Researcher: The target is mitochondrial 2-methoxy-6-polyprenyl-1,4-benzoquinol methylase, possibly one domain of it: MKNKGGKEMSNRIKKRHSRSDPHMSNFAFRIISLMHDNSLLPYFRNPQRLLKAAGLKPGQKVLEVGCGPGFFTIPAAKIVGEEGFVYAVDVHPLAIERVKEKIEKEGIKNIKPILANASDTGLPDRSIDLAFLFGLQYVAGGLGNVIAEIQRTLKDGGVLSFEKTRGSAKKLIAEVERGVFIYSGRHARIFLFTKEK

The starting design is an 85-residue minibinder: SEIAKEILRTLILVSDFFLNVHDSMADEKVSDDQVNLDYDDDDPSSYKPIDVDKSTINGKIVTILDKMISELIKFKKSFKEQLAQ

A model of the two together, with the target as the first chain:
């Protein structure tokens, strides 16, 4: 099980690197990580403001889809606080490594980095209050599959927050609403959806 | 070559990063219902610059970023076309 599961997951990631993973060689990730780890970036793209607009509140258990180098991960953990928790999912091993480094440096206790495709997080049914997908041009695993996994992991009345970067707003809403989600509003380009039962 | 494809993929990702920074700054300058939600990065002409007061420093910054986004959309389209070959 342990040996089989780990190897199979690695092979599936390589075989399934779709356009939502046109990426991410180690070289490309290191460039993107350097750009995101810039200490000036929050002045132009304020993660606390964006995450609060997404609906993050103290005490929540939240799922971050595609955490990358952790630009939103650390601020999310600070917003939800010690009574809350952040599950930070990414397919890229260097992303998880970078998040672990930040956790250690900041002394943060309420983040679990997960090396996984967000279509299969391993989280329990109805275990999270809010899931967010921020800064993603493409969703590894396919948007439909990831929405289905988010739907499974969210509590009833839970929230999916999507920062739309490209494409049609109508198409995004239609895609998310194919499941049990209802579009419930937006702040700028952050779209909020509520899980109906 | 595979190296050339890797460079193009990286340039697309860098373009996307600057587009996200632009969007964050531009969105702060308008109300939610004025946010440009539906531009297509495969059609550079679909992008519509934000009408701001160019006499202010913030307006000048947004104007520069709007010009940058137009060029980045063009480059991103060209990179995607080259990558498809």
């Amino acid at each position: 099980m342990k040996n089989k599961g780990g190897k199979e997951m690695s092979n599936r990631i390589k075989k399934r690197h779709s356009r939502s993973d046109p990426h991410m060689s180690n070289f490309a990730f290191r460039i993107i990580s350097l750009m995101h780890d810039n200490s000036l970036l929050p002045y132009f793209r304020n993660p606390q403001r964006l995450l609060k607009a997404a609906g993050l509140k103290p005490g929540q258990k939240v799922l971050e889809v595609g955490c990358g180098p952790g630009f939103f991960t650390i601020p999310a953990a600070k917003i939800v606080g010690e009574e809350g928790f952040v599950y930070a999912v990414d397919v890229h091993p260097l992303a998880i490594e970078r998040v672990k480094e930040k956790i250690e440096k900041e002394g943060i206790k309420n983040i679990k980095p997960i090396l996984a495709n967000a279509s299969d997080t391993g989280l329990p049914d109805r275990s999270i209050d809010l899931a967010f997908l921020f800064g993603l041009q493409y969703v590894a695993g396919g948007l439909g599959n990831v929405i289905a996994e988010i739907q499974r992991t969210l509590k009833d009345g839970g929230v999916l927050s999507f920062e739309k970067t490209r494409g049609s707003a109508k198409k995004l809403i239609a895609e998310v609403e194919r499941g049990v989600f209802i579009y419930s509003g937006r702040h700028a380009r952050i779209f909020l959806f509520t899980k109906e039962k | 070559s595979e190296i050339a494809k890797e460079i193009l993929r990286t340039l697309i990702l860098v373009s996307d990063f600057f587009l996200n920074v632009h969007d964050s700054m531009a969105d702060e300058k308008v109300s939610d219902d004025q946010v440009n939600l539906d531009y297509d990065d495969d059609d550079p002409s679909s992008y519509k610059p934000i009408d701001v007061d160019k006499s202010t420093i913030n307006g000048k910054i947004v104007t520069i970023l709007d010009k940058m986004i137009s060029e980045l959309i063009k480059f991103k389209k060209s990179f995607k076309e080259q990558l498809a070959q």

What does the site look like?

Modeller: The structures and binding effects here are all predicted, not measured. The binder's first helix lies across a hydrophobic target patch that includes Phe27, Ile31 and Met35, and passes the target's Arg45, Arg166 and Arg189. The binder's following loop meets target residues 164 to 169 and 186 to 191. Its second helix makes little contact.

Researcher: The binder's Asn20, in the first helix, grazes the target's Arg45, Gly135, Gln137, Thr165 and Arg166. Tell me whether p.Asn20Trp affects binding.

Modeller: It seems to: predicted binding weakens greatly, so the starting design stays. The mutant cannot be placed reliably on the target, leaving its contacts unknown. An indole may be too bulky for this largely polar spot.

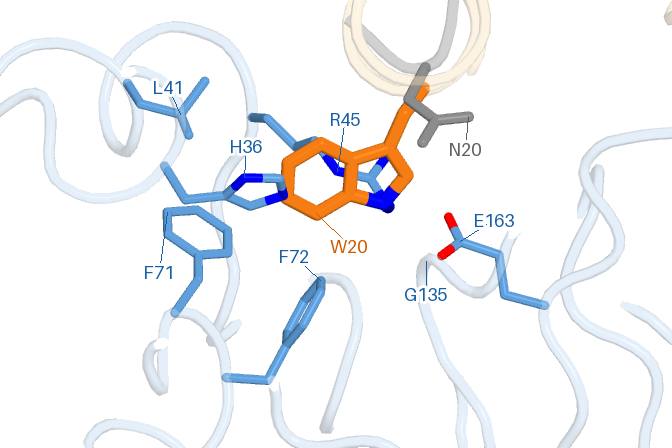
The p.Asn20Trp replacement, old side chain gray and new orange, with target residues including His36, Arg45 and Glu163 in blue. Only one of the repeated predictions is pictured each time, with dashes for its possible hydrogen bonds; some don't hold up in repeat predictions, and the text doesn't count them.

Researcher: Further along that helix, Asp27 rests against the target's Ala188 and forms a salt bridge with its Arg189. If p.Asp27Trp went into the binder, would the complex be more or less stable?

Modeller: More stable, by prediction, making this the best design so far. Trp27 gives up the salt bridge but lies against the target's Arg49, Leu50, Ala53, His187, Ala188 and Ile190. The surface its ring covers probably outweighs that loss, and the loss of the bridge from the binder's Asp23 to the target's Arg166.

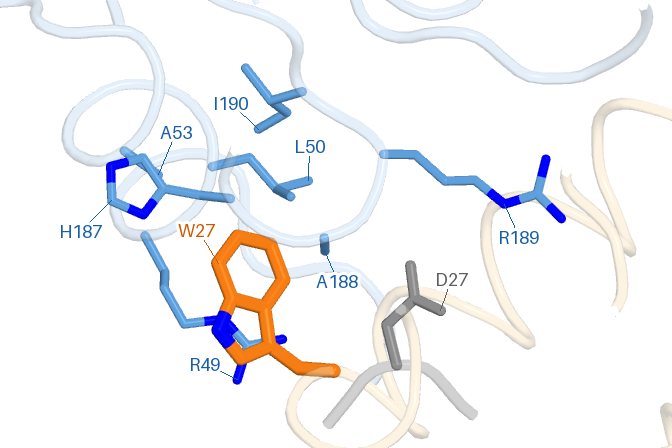
The p.Asp27Trp replacement with target residues including Arg49, Leu50, His187, Ala188 and Arg189.

Researcher: In that design, Thr10 of the first helix only brushes the target's Ala28 and Ile31. Would p.Thr10Met strengthen the binder's grip?

Modeller: No, predicted binding stays roughly where it was, and Thr10 is kept. Methionine sits more firmly against both residues, but the binder loses contacts elsewhere with the target's Met24, Met35 and Ile190. The gains and losses may cancel.

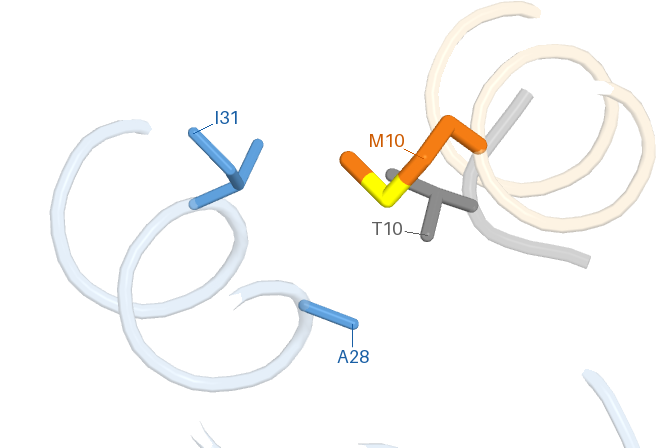
The p.Thr10Met replacement beside the target's Ala28 and Ile31.

Researcher: Asn36, in the binder's loop, hydrogen-bonds through its backbone to the target's Arg189. Would one anticipate the p.Asn36Ile mutant to bind less well than the best design so far?

Modeller: Yes, weaker binding is anticipated, so Asn36 stays. Ile36 leans on the target's Arg186, and the backbone bond disappears. A beta-branched side chain may disfavor the loop shape that allows that bond.

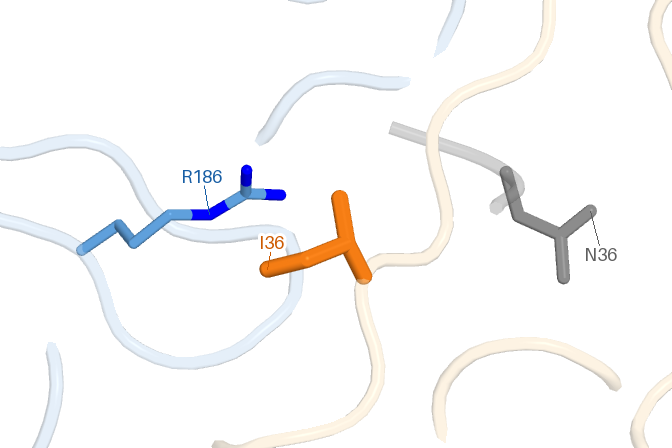
The p.Asn36Ile replacement near the target's Arg186, with the old binder laid onto the new pose.

Researcher: The binder's Asn20 now lies against the target's Arg45 and Thr165, hydrogen-bonding to Thr165 and, through its own backbone, to Arg45. Tell me whether p.Asn20Asp affects binding.

Modeller: It seems to: predicted binding improves greatly, and the best design so far now carries Asp20 and Trp27. Aspartate stays against the target's Arg45, hydrogen-bonds to its Gln137 and forms a salt bridge with its Arg166. The likely advantage is a negative charge between arginines, with almost no change in size.

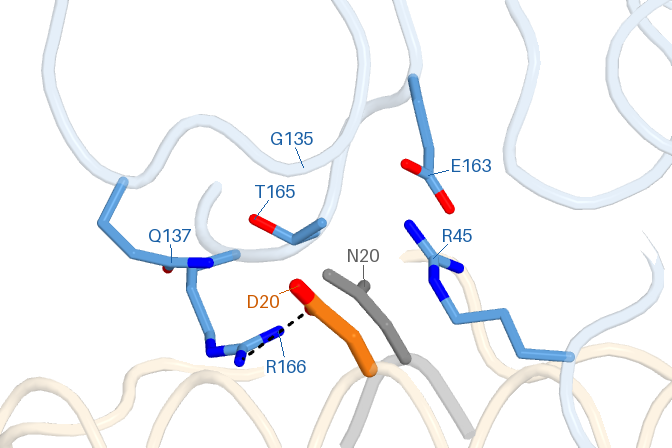
The p.Asn20Asp replacement with target residues including Arg45, Gln137, Thr165 and Arg166.

Researcher: Here the binder's Trp27 contacts the target's Arg49, Leu50, His187 and Ala188. If p.Trp27Asp went in, would the complex be more or less stable?

Modeller: Less stable in the prediction, so this mutant is set aside. Asp27 touches the target's Ala188 and regains the salt bridge with Arg189, while the binder's Asp33 loses its bridge to the target's Arg186. Broad contact from the ring again appears to be worth more than the charge pair.

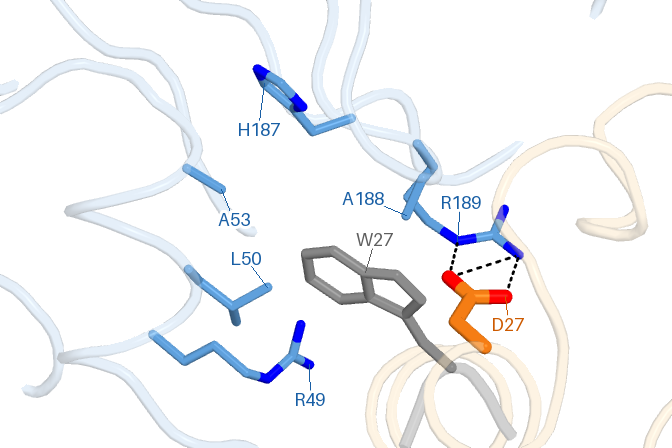
The p.Trp27Asp replacement with target residues including Leu50, His187, Ala188 and Arg189.

Researcher: Ser70, in the binder's second helix, has no lasting contact with the target. Would p.Ser70Ile strengthen the grip?

Modeller: No, it is predicted to weaken the grip sharply, and Ser70 stays. Isoleucine makes no lasting contact either, though the binder's Thr10 comes away from the target's Phe27 and Ala28. Direct contacts don't explain the result; the binder's own packing may be disturbed.

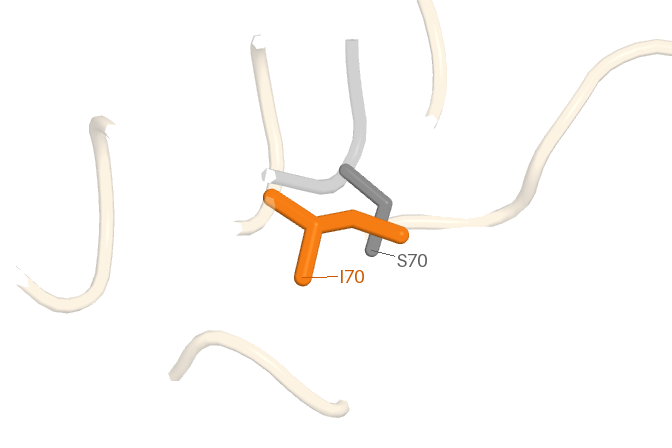
The p.Ser70Ile replacement, with no target residue close enough to draw.

Researcher: In the best design so far, Thr10 nestles against the target's Phe27, Ala28 and Ile31. Would one anticipate the p.Thr10Leu mutant to bind less well?

Modeller: Yes, weaker binding is anticipated, and threonine remains. Leucine keeps only the contact with Ala28. Its forked side chain may fit this surface less easily than compact threonine or the flexible methionine tolerated earlier. Extra hydrophobicity alone does not seem to help.

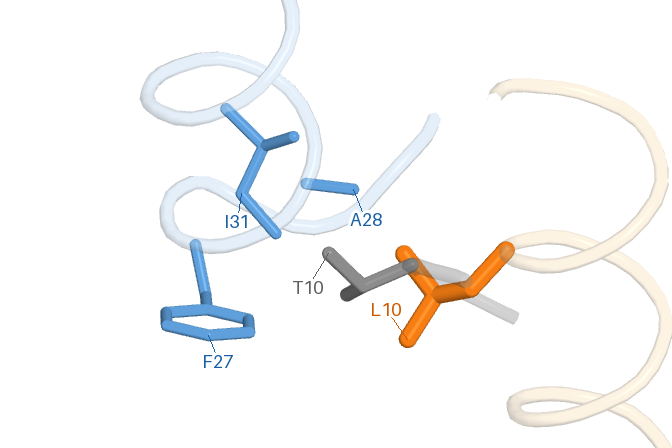
The p.Thr10Leu replacement beside the target's Phe27, Ala28 and Ile31.

Researcher: Val21, in the binder's first helix, lightly touches the target's Leu41, Phe44 and Arg45. Tell me whether p.Val21Ala affects binding.

Modeller: It seems to: computed binding weakens, so Val21 is retained. Alanine still grazes Phe44 and Arg45 but no longer reaches Leu41, and the binder's loop loses contacts with the target's Gly167 and Phe191. Even a lightly touching valine may fill useful space.

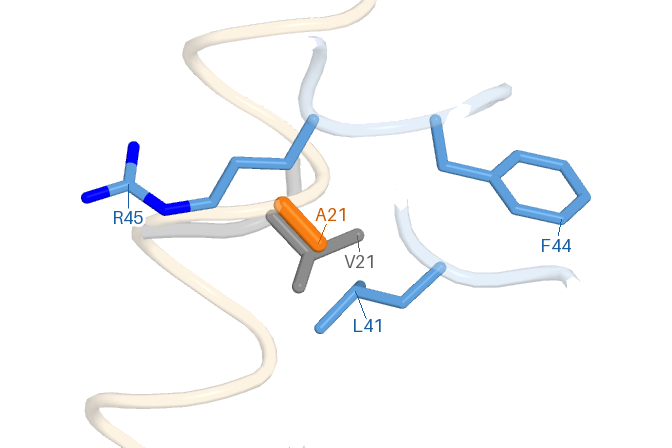
The p.Val21Ala replacement beside the target's Leu41, Phe44 and Arg45.

Researcher: The binder's Trp27 still contacts the target's Arg49, Leu50, His187 and Ala188, while Asp40 in the binder's loop has no steady target partner. If p.Trp27Asp and p.Asp40Gln went in together, would the complex be more or less stable?

Modeller: More stable, as modelled, and both are carried into the best design so far. Asp27 pairs with the target's Arg189 and touches its Ala188, while Gln40 skims the target's Gly167 and Ser168. Since p.Trp27Asp alone is unfavorable in the same design, the gain points to p.Asp40Gln. Such faint contacts hardly explain it, though removing a charge might ease repulsion within this aspartate-rich loop.

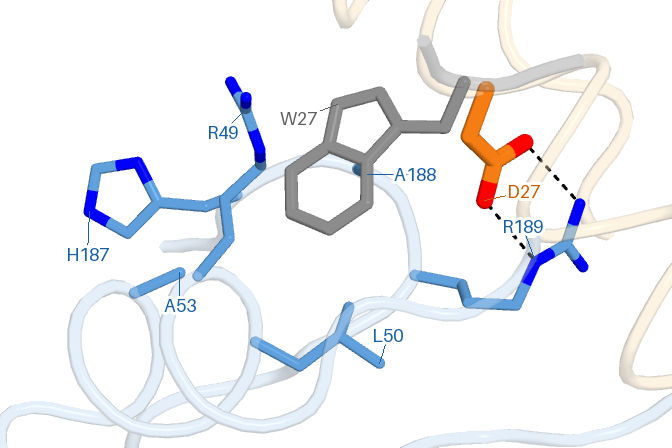
The p.Trp27Asp replacement with target residues including Arg49, Leu50, Ala188 and Arg189.

Researcher: Lys76, in the binder's second helix, sits near the target's Arg166, another positive charge. Would p.Lys76Tyr strengthen the grip?

Modeller: No, the predicted grip is far weaker, and Lys76 stays. No reliable bound arrangement emerges, so contacts cannot supply a reason. Removing an apparent repulsion does not guarantee a gain.

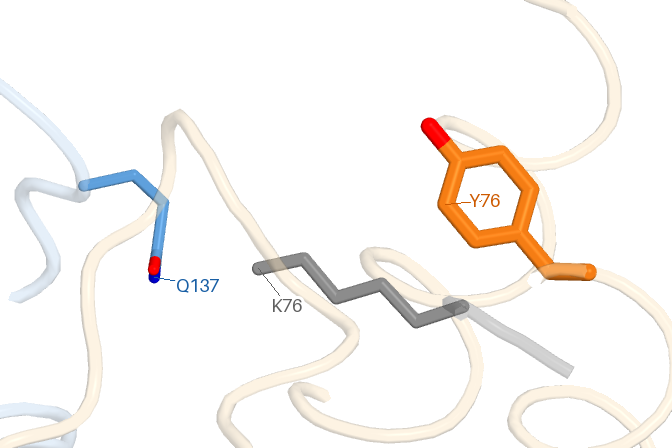
The p.Lys76Tyr replacement near the target's Gln137, with the mutant laid onto the earlier design's pose.

Researcher: The binder's Asp20 has its salt bridge with the target's Arg166. Would one anticipate the p.Asp20Asn mutant to bind less well than the best design so far?

Modeller: Yes, much weaker binding is anticipated, so Asp20 is kept. Asparagine makes only glancing contact with the target's Arg45, Gly135, Gln137, Thr165 and Arg166. The two side chains have nearly the same shape, which suggests that charge is what counts.

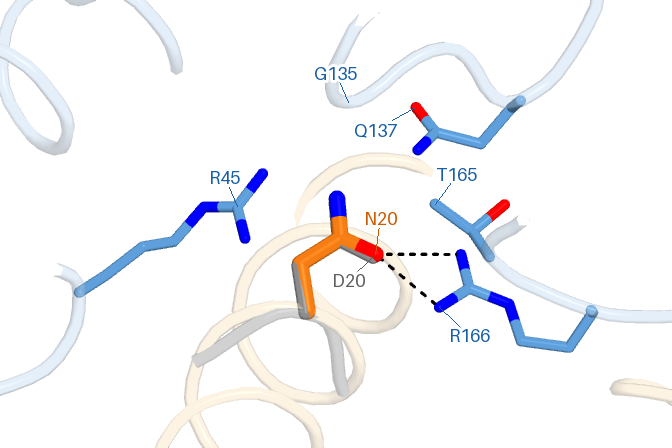
The p.Asp20Asn replacement with target residues including Arg45, Gln137 and Arg166.

Researcher: Asp38, in the binder's loop, hydrogen-bonds to the backbone of the target's Ala169. Tell me whether p.Asp38Tyr affects binding.

Modeller: It seems to: modelled binding falls steeply, and Asp38 remains. Tyrosine loses the bond and merely brushes the target's Gly167 and Ala169. A short carboxylate probably pins the loop to the target's backbone in a way the large ring cannot.

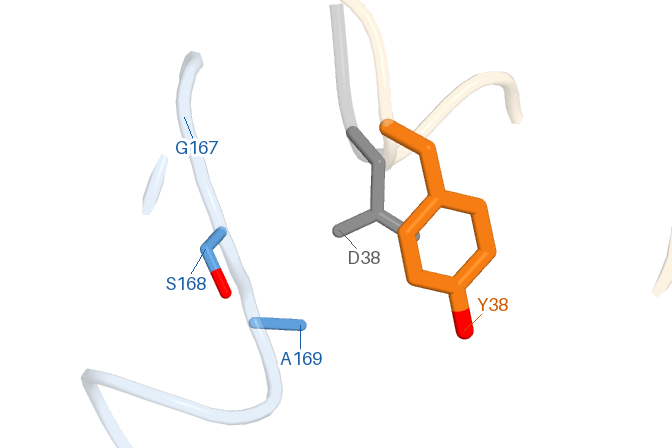
The p.Asp38Tyr replacement beside the target's Gly167, Ser168 and Ala169.

Researcher: In the binder's first helix, Val14 rests on the target's Met35, and Asp20 pairs with the target's Arg166. If p.Val14Ile and p.Asp20Asn both went in, would the complex be more or less stable?

Modeller: Far less stable, by prediction, and neither is adopted. Ile14 reaches the target's Ile31 as well as Met35, while Asn20 makes a hydrogen bond to Arg166 in place of the salt bridge. The lost charge could account for the drop, since p.Asp20Asn alone is also very costly. The effect of Ile14 itself is unresolved.

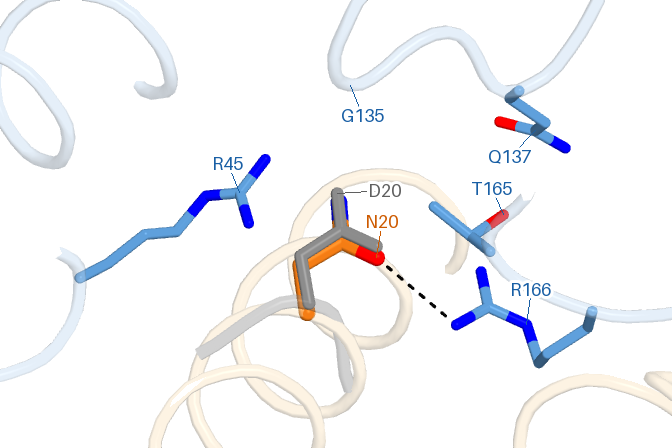
The p.Asp20Asn replacement with target residues including Arg45, Thr165 and Arg166.

Researcher: In the same helix, Asp16 and Asp23 both form salt bridges with the target's Arg166. Asp16 also touches the target's Gln137, and Asp23 also bridges to its Arg189. Would p.Asp16Asn with p.Asp23Asn strengthen the grip?

Modeller: No, the pair is computed to weaken it greatly, so both aspartates stay. Asn16 hydrogen-bonds to Gln137 and Arg166, and Asn23 rests against Arg189. The binder shifts, and its Asp20 loses the bridge to Arg166 too. Neutral amides seem poor substitutes in this charged network, though neither replacement can be blamed individually.

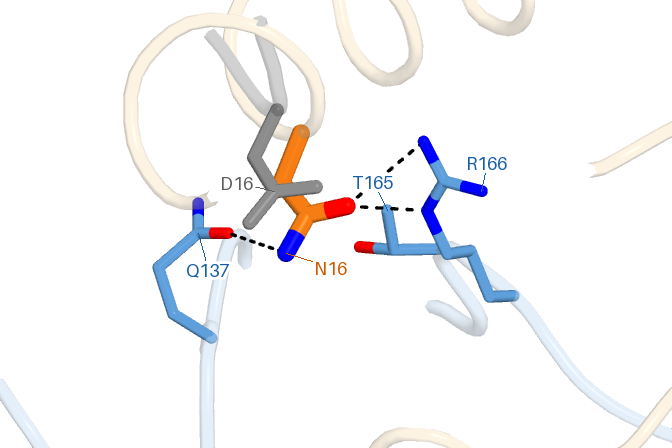
The p.Asp16Asn replacement beside the target's Gln137, Thr165 and Arg166.

Researcher: Leu37, in the binder's loop, sits against the target's Arg186, Arg189 and Phe191, and its backbone hydrogen-bonds to the target's Lys164. Would one anticipate the p.Leu37Lys mutant to bind less well than the best design so far?

Modeller: Yes, far weaker binding is anticipated, and Leu37 stays. Lysine loses those contacts and just grazes the target's Gly167 and Ser168, while the binder's Asp16 and Asp20 lose their bridges to Arg166. Leucine probably anchors the loop in a spot where the flanking arginines would repel a positive charge.

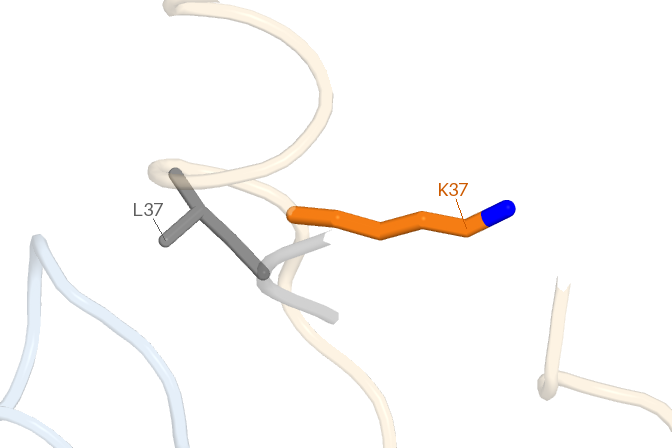
The p.Leu37Lys replacement, with the old binder laid onto the new pose and no target residue close enough to draw.

Researcher: Which design ranks best overall?

Modeller: The one that differs from the start by p.Asn20Asp and p.Asp40Gln. It has a confidently modelled interface and is predicted to bind far better than the starting design.

Its sequence is: SEIAKEILRTLILVSDFFLDVHDSMADEKVSDDQVNLDYQDDDPSSYKPIDVDKSTINGKIVTILDKMISELIKFKKSFKEQLAQ

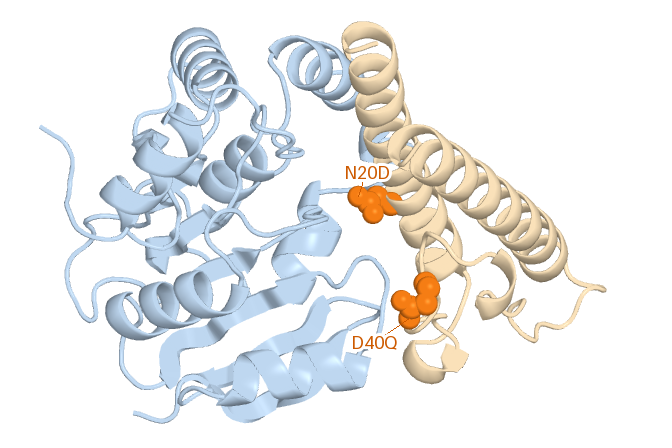
The whole final complex, target pale blue and binder pale orange, with side chains that differ from the start as orange spheres.

Researcher: What does this target want from a binder?

Modeller: The predictions favor acidic side chains facing the target's Arg166 and Arg189: most clearly the binder's Asp20, with Asp16 and Asp23 supported as a pair. On the same helix, Thr10 and Val21 suit the hydrophobic patch, which Leu13, Val14, Phe17 and Phe18 also cover. In the binder's loop, the predictions favor Asn36 for its backbone bond, hydrophobic Leu37, short hydrogen-bonding Asp38, and glutamine over aspartate at position 40. At position 27, tryptophan ranks above aspartate in direct comparisons, but it is untested alongside Gln40.

The predictions argue against neutralizing the binder's acids at 16, 20 and 23, placing large rings at 20 or 38, putting leucine at 10 or lysine at 37, or shrinking Val21. They also favor keeping its Ser70 and Lys76, although neither shows an attractive contact with the target.